# A nanobody against the Porphyromonas ribonuclease P protein

A phenylalanine projects from a helix of the target, the only aromatic residue in a site rich in lysine and arginine. The target is the protein component of ribonuclease P from Porphyromonas, or possibly one domain of it, and the binder is a 117-residue nanobody. Nothing here has been assayed: every structure and every effect on binding is a model's prediction.

Target sequence: MSKATFPKSQRLYLNSHKERVFSSRTGFVAYPFKVVYACGKEVDMLAPVELLVSVPKKRLKHAVDRNLVKRRTKEAYRLHKNELLAQAEKSFGLLVAFLYIGDGISSYSAIEQGVKKALRKLTEVCRSLERKEETE

Starting nanobody: QVQLQESGGGLVQPGGSLRLSCAASGSTDFIYRMGWYRQAPGKQRELVAAISEDGRPKYADSVKGRFTISRDNAKNTVYLQMNSLKPEDTAVYYCTAYDVLYFEDYWGQGTQVTVSS

Here is the predicted structure of the unmutated complex.
């Protein structure tokens, strides 16, 4: 299989895009994450999906621990994102934030299961948005 | 839950300055935005300034150039430096915080600012 990547275009970093996501008041839980998302309609999207992983300092005091959780999350995302990207490309795209709500440092297995659940639910969101799209 | 405690209000002459502080406590992990609203007697509550988690400020037109909002994320505290105060700035000032974990807005009890000659 080809090696999965996570290029900068698939990362949520533009301030206007982050504002759109965090103002959406729309999300769900896929432990160890709270997932917050917004539709990319009328947004100059960098990719079909833009993802931010947030691990707050109050949850994990040491930067090395926060970076470990971020790396595990990004690795799981890199391996499992392809169905979501394909579906989002048919629609408006999604702006997504994974907020870490785990107690301590979650194992890779726990993080991977949360990421897979999140991606399945986000794929369903994209299908719902596709039905609402107005076409010529 | 998030609790907000304002301080720094008071009586000041026109042209004077005040610095308001608001400390957030409780479940503060995911406070995205903090800010200040004000309400004068008989008027609707209005936005004064807000600041997002990354430090981007937003101001009402009536206070631009006179007020500065800042945030200390380590202390979960937001500050409002109010310079060149005018009688029309007289109001109760309320701290607010927006939590993205629960999608909830929290409000402080308010602090009185009175600008009088």
């Amino acid at each position: 299989m080809s090696k999965a990547t996570f290029p900068k275009s698939q990362r949520l970093y533009l301030n206007s895009h982050k504002e759109r996501v965090f103002s959406s008041r729309t999300g769900f839980v896929a432990y160890p994450f709270k997932v917050v998302y917004a539709c990319g309609k009328e947004v100059d999207m960098l990719a079909p999906v833009e993802l931010l992983v947030s691990v707050p300092k109050k949850r994990l005091k040491h930067a090395v621990d926060r970076n470990l959780v971020k790396r595990r999350t990004k690795e799981a995302y890199r391996l499992h994102k392809n169905e979501l990207l394909a579906q989002a490309e048919k629609s408006f795209g999604l702006l997504v934030a994974f907020l870490y709500i785990g107690d301590g440092i979650s194992s890779y297995s726990a993080i991977e299961q949360g990421v897979k659940k999140a991606l399945r639910k986000l794929t369903e969101v994209c299908r719902s948005l596709e039905r609402k799209e107005e076409t010529e | 839950q998030v609790q907000l405690q304002e301080s720094g209000g008071g009586l000041v002459q026109p042209g004077g300055s005040l610095r308001l502080s608001c400390a957030a406590s409780g479940s503060t992990d995911f406070i995205y935005r903090m800010g200040w609203y004000r309400q004068a007697p008989g008027k609707q509550r209005e936005l004064v300034a807000a600041i997002s988690e990354d430090g981007r400020p937003k101001y009402a037109d009536s206070v631009k150039g006179r007020f500065t909002i800042s945030r200390d994320n380590a202390k979960n505290t937001v500050y409002l430096q109010m310079n060149s105060l005018k009688p029309e700035d007289t109001a109760v000032y309320y701290c607010t915080a927006y939590d993205v974990l629960y999608f909830e807005d929290y409000w402080g009890q308010g602090t009185q600012v009175t600008v009088s000659s």

Residues are numbered sequentially along each chain, without an antibody numbering scheme. Each design is made from the incumbent, the best design so far, and compared with it.

## The binding loops and the target helix

Design 1 combines Phe30Val and Tyr32Glu in CDR1 with Tyr98Asn and Leu101Val in CDR3, and it ranks far lower than the starting nanobody. In the start, binder Phe30 lies against target Pro56, Leu99 and Ile101, while Tyr32 hydrogen-bonds to target Glu19. Binder Tyr98 and Leu101 rest on target Arg25 and Lys34, respectively. The variant cannot be placed reliably, so its contacts are unknown. Shrinking all these side chains probably removes too much packing surface.

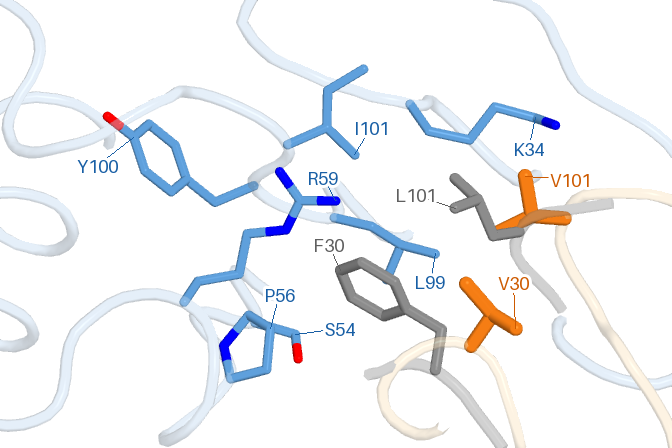
Leu101Val and Phe30Val laid onto the earlier pose, with old side chains gray, new ones orange and target residues, including Lys34, Pro56, Leu99 and Ile101, blue. The close-ups each come from a single predicted structure, whose polar contacts are dashed; the text goes by what most predictions agree on, which may be fewer bonds.

Design 2 makes one swap in CDR2, Asp54Trp, and the modelled interface improves. The aspartate only grazes target Asn15 and Lys18, whereas the tryptophan lies against both, reaches target Phe22 and hydrogen-bonds through its backbone to Asn15. A broad ring plausibly covers this helix better than a short carboxylate. Binder Ser52 and Gly55 also gain hydrogen bonds to target Glu19, although Tyr98 loses its bond to the Phe22 backbone. This design becomes the incumbent.

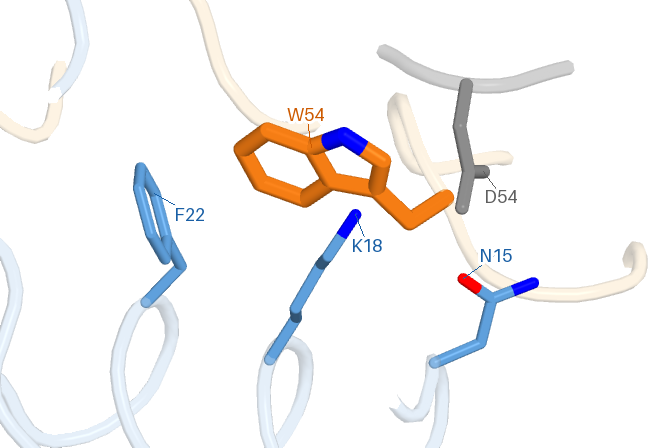
Asp54Trp beside target Asn15, Lys18 and Phe22.

Design 3 adds Gly55Leu and Arg56Pro in CDR2 and Tyr98Phe and Val100Ile in CDR3. It is a better predicted binder, and all four swaps carry forward. Binder Leu55 trades the glycine's backbone hydrogen bond to target Glu19 for packing along Asn15, Lys18 and Glu19. The new proline meets target Asn15, where the arginine has no lasting contact. Binder Phe98 stays on target Arg25, and Ile100 keeps target Val36 while exchanging Phe22 for Leu99. Added nonpolar contact may explain the gain, but the pose also shifts and no swap can be credited alone.

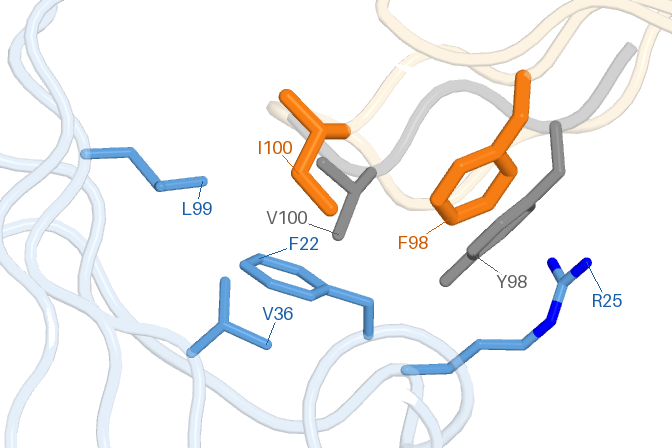
Val100Ile and Tyr98Phe with target Phe22, Arg25, Val36 and Leu99.

## Aromatic side chains across the helix and strands

With Phe30Tyr, Trp54Asp, Pro56Val and Phe103Leu, design 4 is far inferior by the score. In a shifted pose, binder Asp54 forms a salt bridge with target Lys18 but gives up the ring contact with Phe22. In CDR3, Phe103 spans target Arg25, Thr26, Gly27, Lys34 and Val36, while leucine reaches only Arg25 and Thr26. Binder Val56 scarcely meets target Asn15, and Tyr30 settles on target Pro56 and Leu99. The new salt bridge appears unable to repay the lost packing.

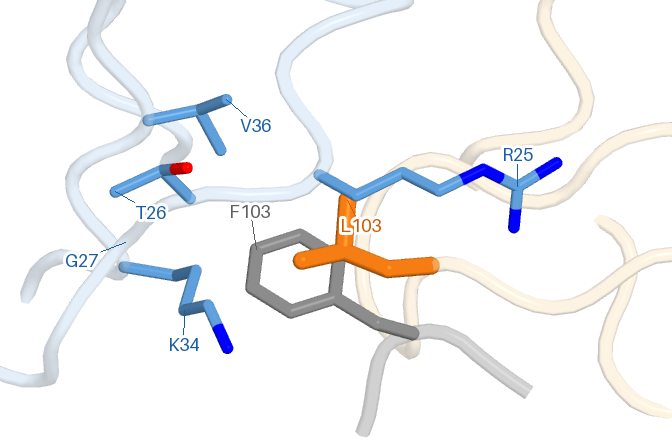
Phe103Leu with target Arg25, Thr26, Gly27, Lys34 and Val36.

Design 5 carries Asp29Tyr, Trp54Val, Phe98Asn and Ile100Lys, a set predicted to impair binding severely. Binder Asp29 has little contact to lose, but Trp54 covers target Phe22, Phe98 covers target Arg25, and Ile100 sits on target Val36 and Leu99. No trustworthy pose emerges for the variant. Removing rings and bringing a charge to a nonpolar patch are both plausible causes.

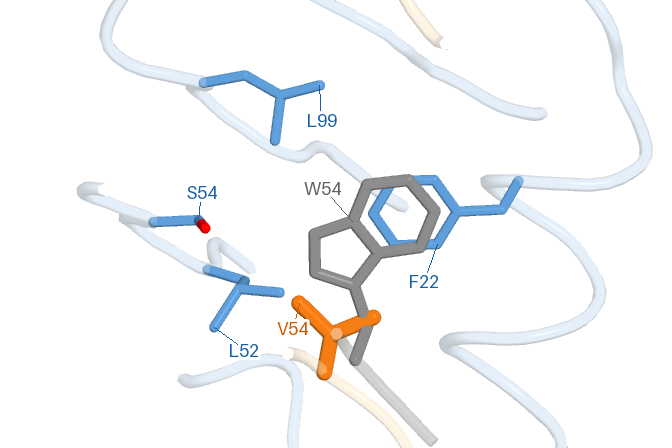
Trp54Val with target Phe22, Leu52, Ser54 and Leu99.

Design 6 introduces Phe30Leu, Tyr32His, Ile100Phe and Phe103Tyr, and the modelled interface deteriorates sharply. Binder Phe100 meets target Phe22 in place of Val36 and Leu99, and Tyr103 keeps target Arg25 and Lys34 but loses Thr26, Gly27 and Val36. In CDR1, Leu30 still touches target Ile101 and His32 still touches target Pro56. Although binder Trp54 gains contacts with target Leu52 and Ser54, poorer coverage of the strands may outweigh them.

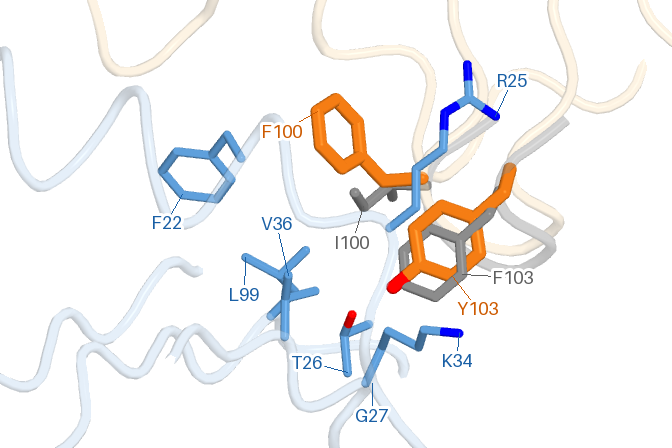
Phe103Tyr and Ile100Phe among target residues including Phe22, Arg25, Lys34, Val36 and Leu99.

## The base of CDR1 and the contacts at target Arg25

Design 7, Arg33Thr in CDR1, ranks higher and becomes the incumbent. The arginine pairs with target Glu19 in the starting nanobody, but by this stage it has no stable partner on the target, and neither does the threonine. Binder Trp54 gains a hydrogen bond to target Ser54. Direct contacts do not explain the result, though shedding a positive charge near a basic target could help.

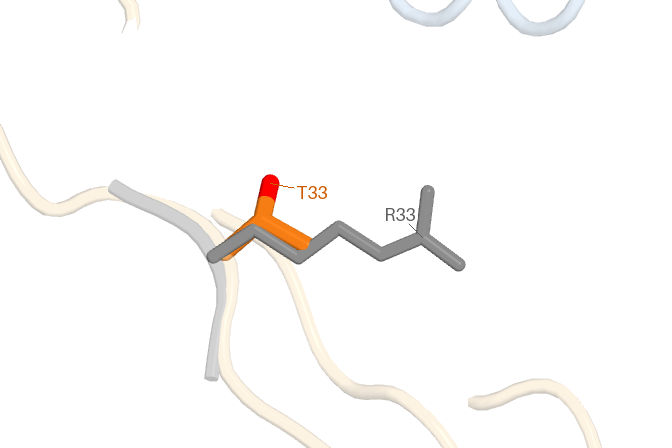
Arg33Thr, with no target residue near enough to be drawn.

Design 8 makes the CDR3 swap Asp105Glu and ranks about level with the incumbent. Either acid forms a salt bridge with target Arg25, which suggests that this pairing tolerates an extra methylene. Asp105 is retained.

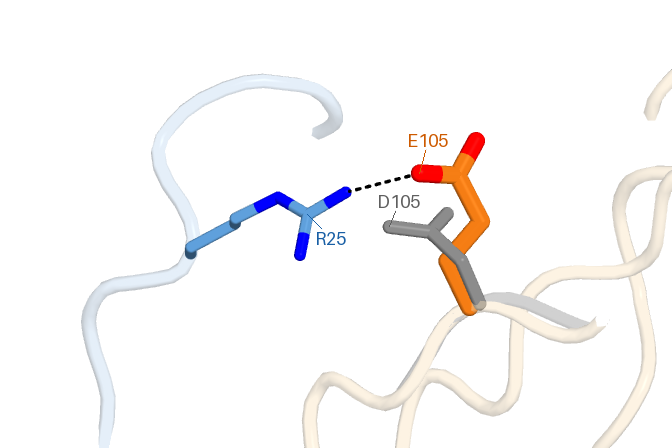
Asp105Glu beside target Arg25.

Phe98Gly makes design 9 a poorer predicted binder. The phenylalanine lies against target Arg25, and glycine has no side chain to replace that contact. Binder Leu101 also loses its packing against target Lys34. The ring probably serves both as a flat surface for the arginine and as a support for CDR3, which glycine would make more flexible.

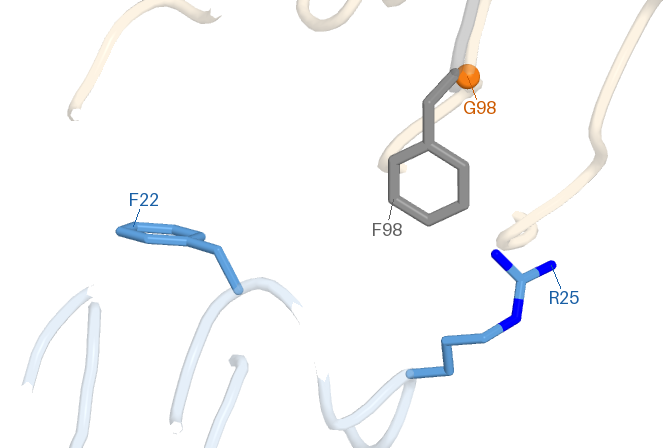
Phe98Gly with target Phe22 and Arg25.

## CDR1 and the basic target loop

Design 10 pairs Phe30Lys and Tyr32Gln in CDR1 with Pro56Tyr and Lys58His in CDR2, and it ranks far lower. In the incumbent, Phe30 contacts target Arg59 and Ile101, and Tyr32 contacts target Pro56 and Lys58. The binder's own Pro56 touches target Asn15, and its Lys58 forms a salt bridge with target Glu19. The variant's position is too uncertain to read. A lysine facing the basic loop, the missing CDR1 rings and a disrupted salt bridge could each contribute.

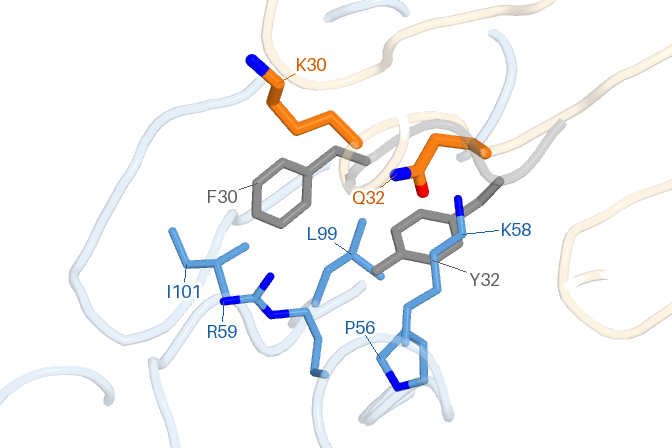
Tyr32Gln and Phe30Lys laid onto the earlier pose, with target Pro56, Lys58, Arg59, Leu99 and Ile101.

Design 11 carries Phe30Tyr alone, and predicted binding is essentially unchanged. The tyrosine keeps the packing against target Arg59 and Ile101 and adds a hydrogen bond to Arg59. That bond brings no evident gain, perhaps because it only replaces bonds to water. The incumbent keeps Phe30.

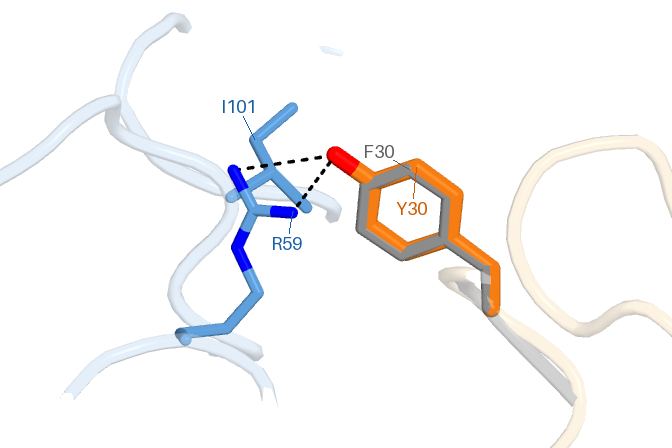
Phe30Tyr beside target Arg59 and Ile101.

## CDR3 on the target strands

Design 12, Leu101Asp, is predicted to impair binding greatly. The backbone hydrogen bond to target Lys34 survives, and the leucine's packing against that lysine gives way to a salt bridge. Opposite charges look attractive, but much of a lysine side chain is hydrocarbon. A likely reading is that leucine suits this nonpolar stem, while a carboxylate pays more to shed water than the salt bridge returns.

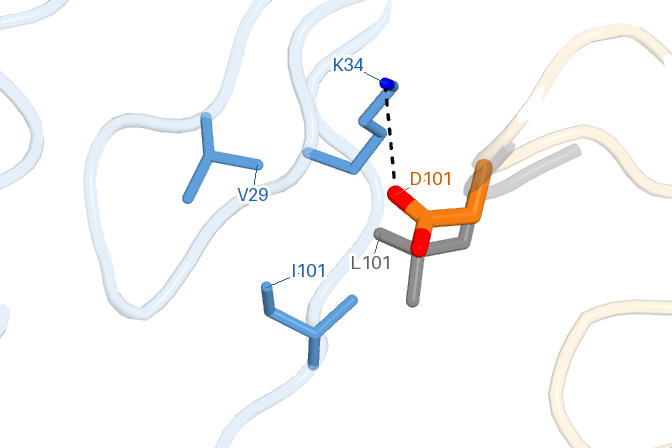
Leu101Asp with target Val29, Lys34 and Ile101.

Design 13 brings together Tyr32Pro, Phe98Tyr, Phe103Ser and Asp105Asn, and it is a much poorer predicted binder. Binder Pro32 loses touch with the target loop, Ser103 reduces a broad footprint to a glancing contact with target Lys34, and Asn105 cannot keep the salt bridge to target Arg25. Binder Tyr98 still rests on Arg25, making it the least likely cause. A salt bridge gained between binder Asp29 and target Arg59 does not rescue the design.

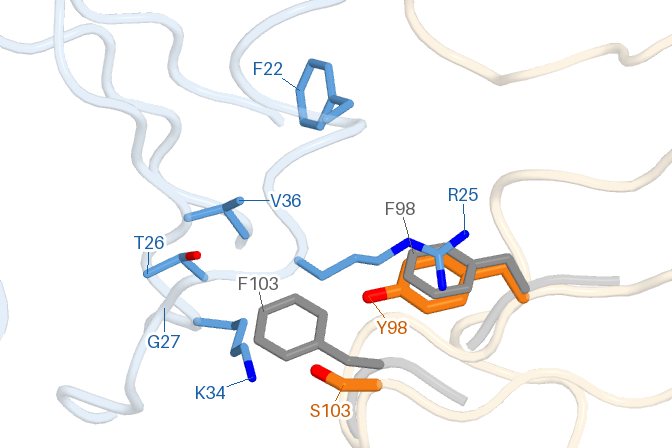
Phe103Ser and Phe98Tyr with target Phe22, Arg25, Thr26, Gly27, Lys34 and Val36.

In design 14 the only swap is Ile100Leu, and the modelled interface deteriorates greatly. Leucine keeps target Leu99 but leaves Val36 for Phe22. CDR1 rearranges too: despite some new contacts, Ile31 loses its backbone hydrogen bond to target Lys58, and Tyr32 comes off target Pro56 and Lys58. Since the two side chains are isomers, shape is the probable cause. Branching next to the backbone, shared by isoleucine and the original valine, may seat this residue against Val36.

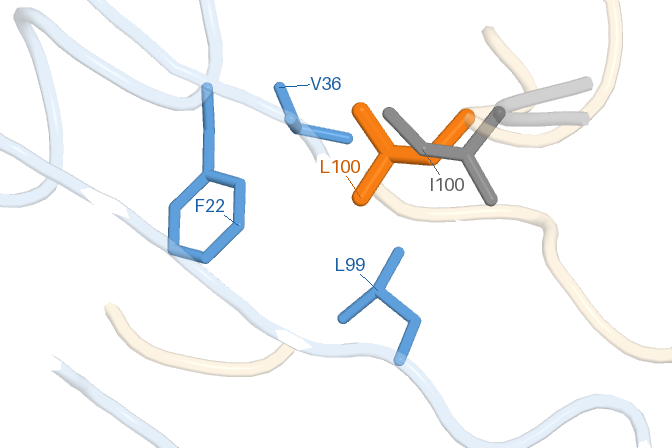
Ile100Leu with target Phe22, Val36 and Leu99.

## The flanks of CDR2

Design 15, with Glu53Trp, is inferior by the score. The glutamate only skims target Pro56 and Lys57, whereas the tryptophan lies against that proline. Binder Tyr32 moves from target Pro56 and Lys58 to Phe22, and Ile31 loses its backbone bond to target Lys58, although Thr28 and Asp29 gain polar contacts. The new ring seems to compete for a surface that CDR1 already occupies.

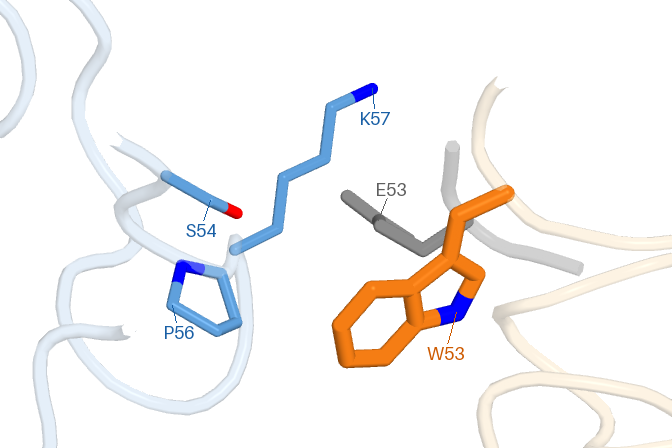
Glu53Trp with target Ser54, Pro56 and Lys57.

Design 16 makes the binder swap Pro56Asn, and the modelled interface holds about steady. Asparagine keeps the contact with target Asn15 and adds a backbone hydrogen bond to it, while binder Leu55 loses its own contact there. The gain and loss may cancel, and the proline stays.

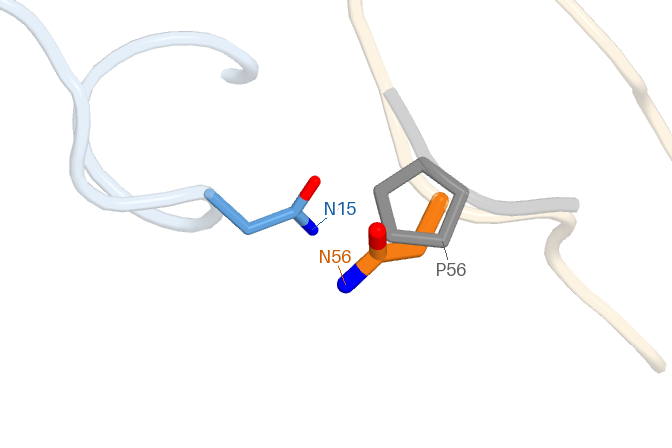
Pro56Asn beside target Asn15.

## The whole interface

The best design overall is design 7, which ranks far higher than the start and has a confidently predicted interface. It carries Arg33Thr, Asp54Trp, Gly55Leu, Arg56Pro, Tyr98Phe and Val100Ile.

Final nanobody: QVQLQESGGGLVQPGGSLRLSCAASGSTDFIYTMGWYRQAPGKQRELVAAISEWLPPKYADSVKGRFTISRDNAKNTVYLQMNSLKPEDTAVYYCTAFDILYFEDYWGQGTQVTVSS

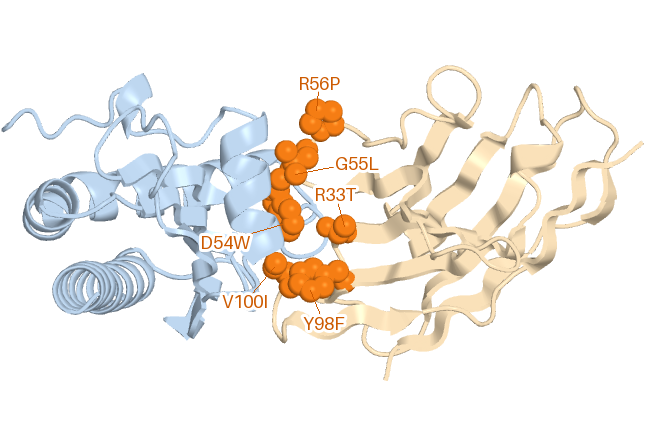
The final complex, with the target pale blue, the binder pale orange and side chains that differ from the start shown as orange spheres.

Although this site is basic, the predictions favor well-fitted nonpolar and aromatic side chains over added salt bridges. In CDR2 they favor tryptophan at 54, against target Phe22 and Leu99 and hydrogen-bonded to target Ser54. Binder Leu55 follows the helix, though its benefit is never isolated, and position 56 accepts proline or asparagine. In CDR1 they favor phenylalanine or tyrosine at 30, threonine over arginine at 33, and keeping Tyr32 on the basic loop.

In CDR3 the preferred pattern is a ring at 98 against target Arg25, isoleucine at 100 over target Val36 and Leu99, and leucine at 101 along target Lys34. Binder Phe103 spreads across the strands, but as with Tyr32, the evidence for keeping it comes only from combined swaps. Charge pairs complete the modelled interface, with either acid at 105 facing target Arg25 and binder Lys58 facing target Glu19.

The predictions argue against stripping rings from the interface, replacing binder Leu101 with aspartate, moving the side-chain branch at 100, or crowding CDR1 with a bulky residue at 53.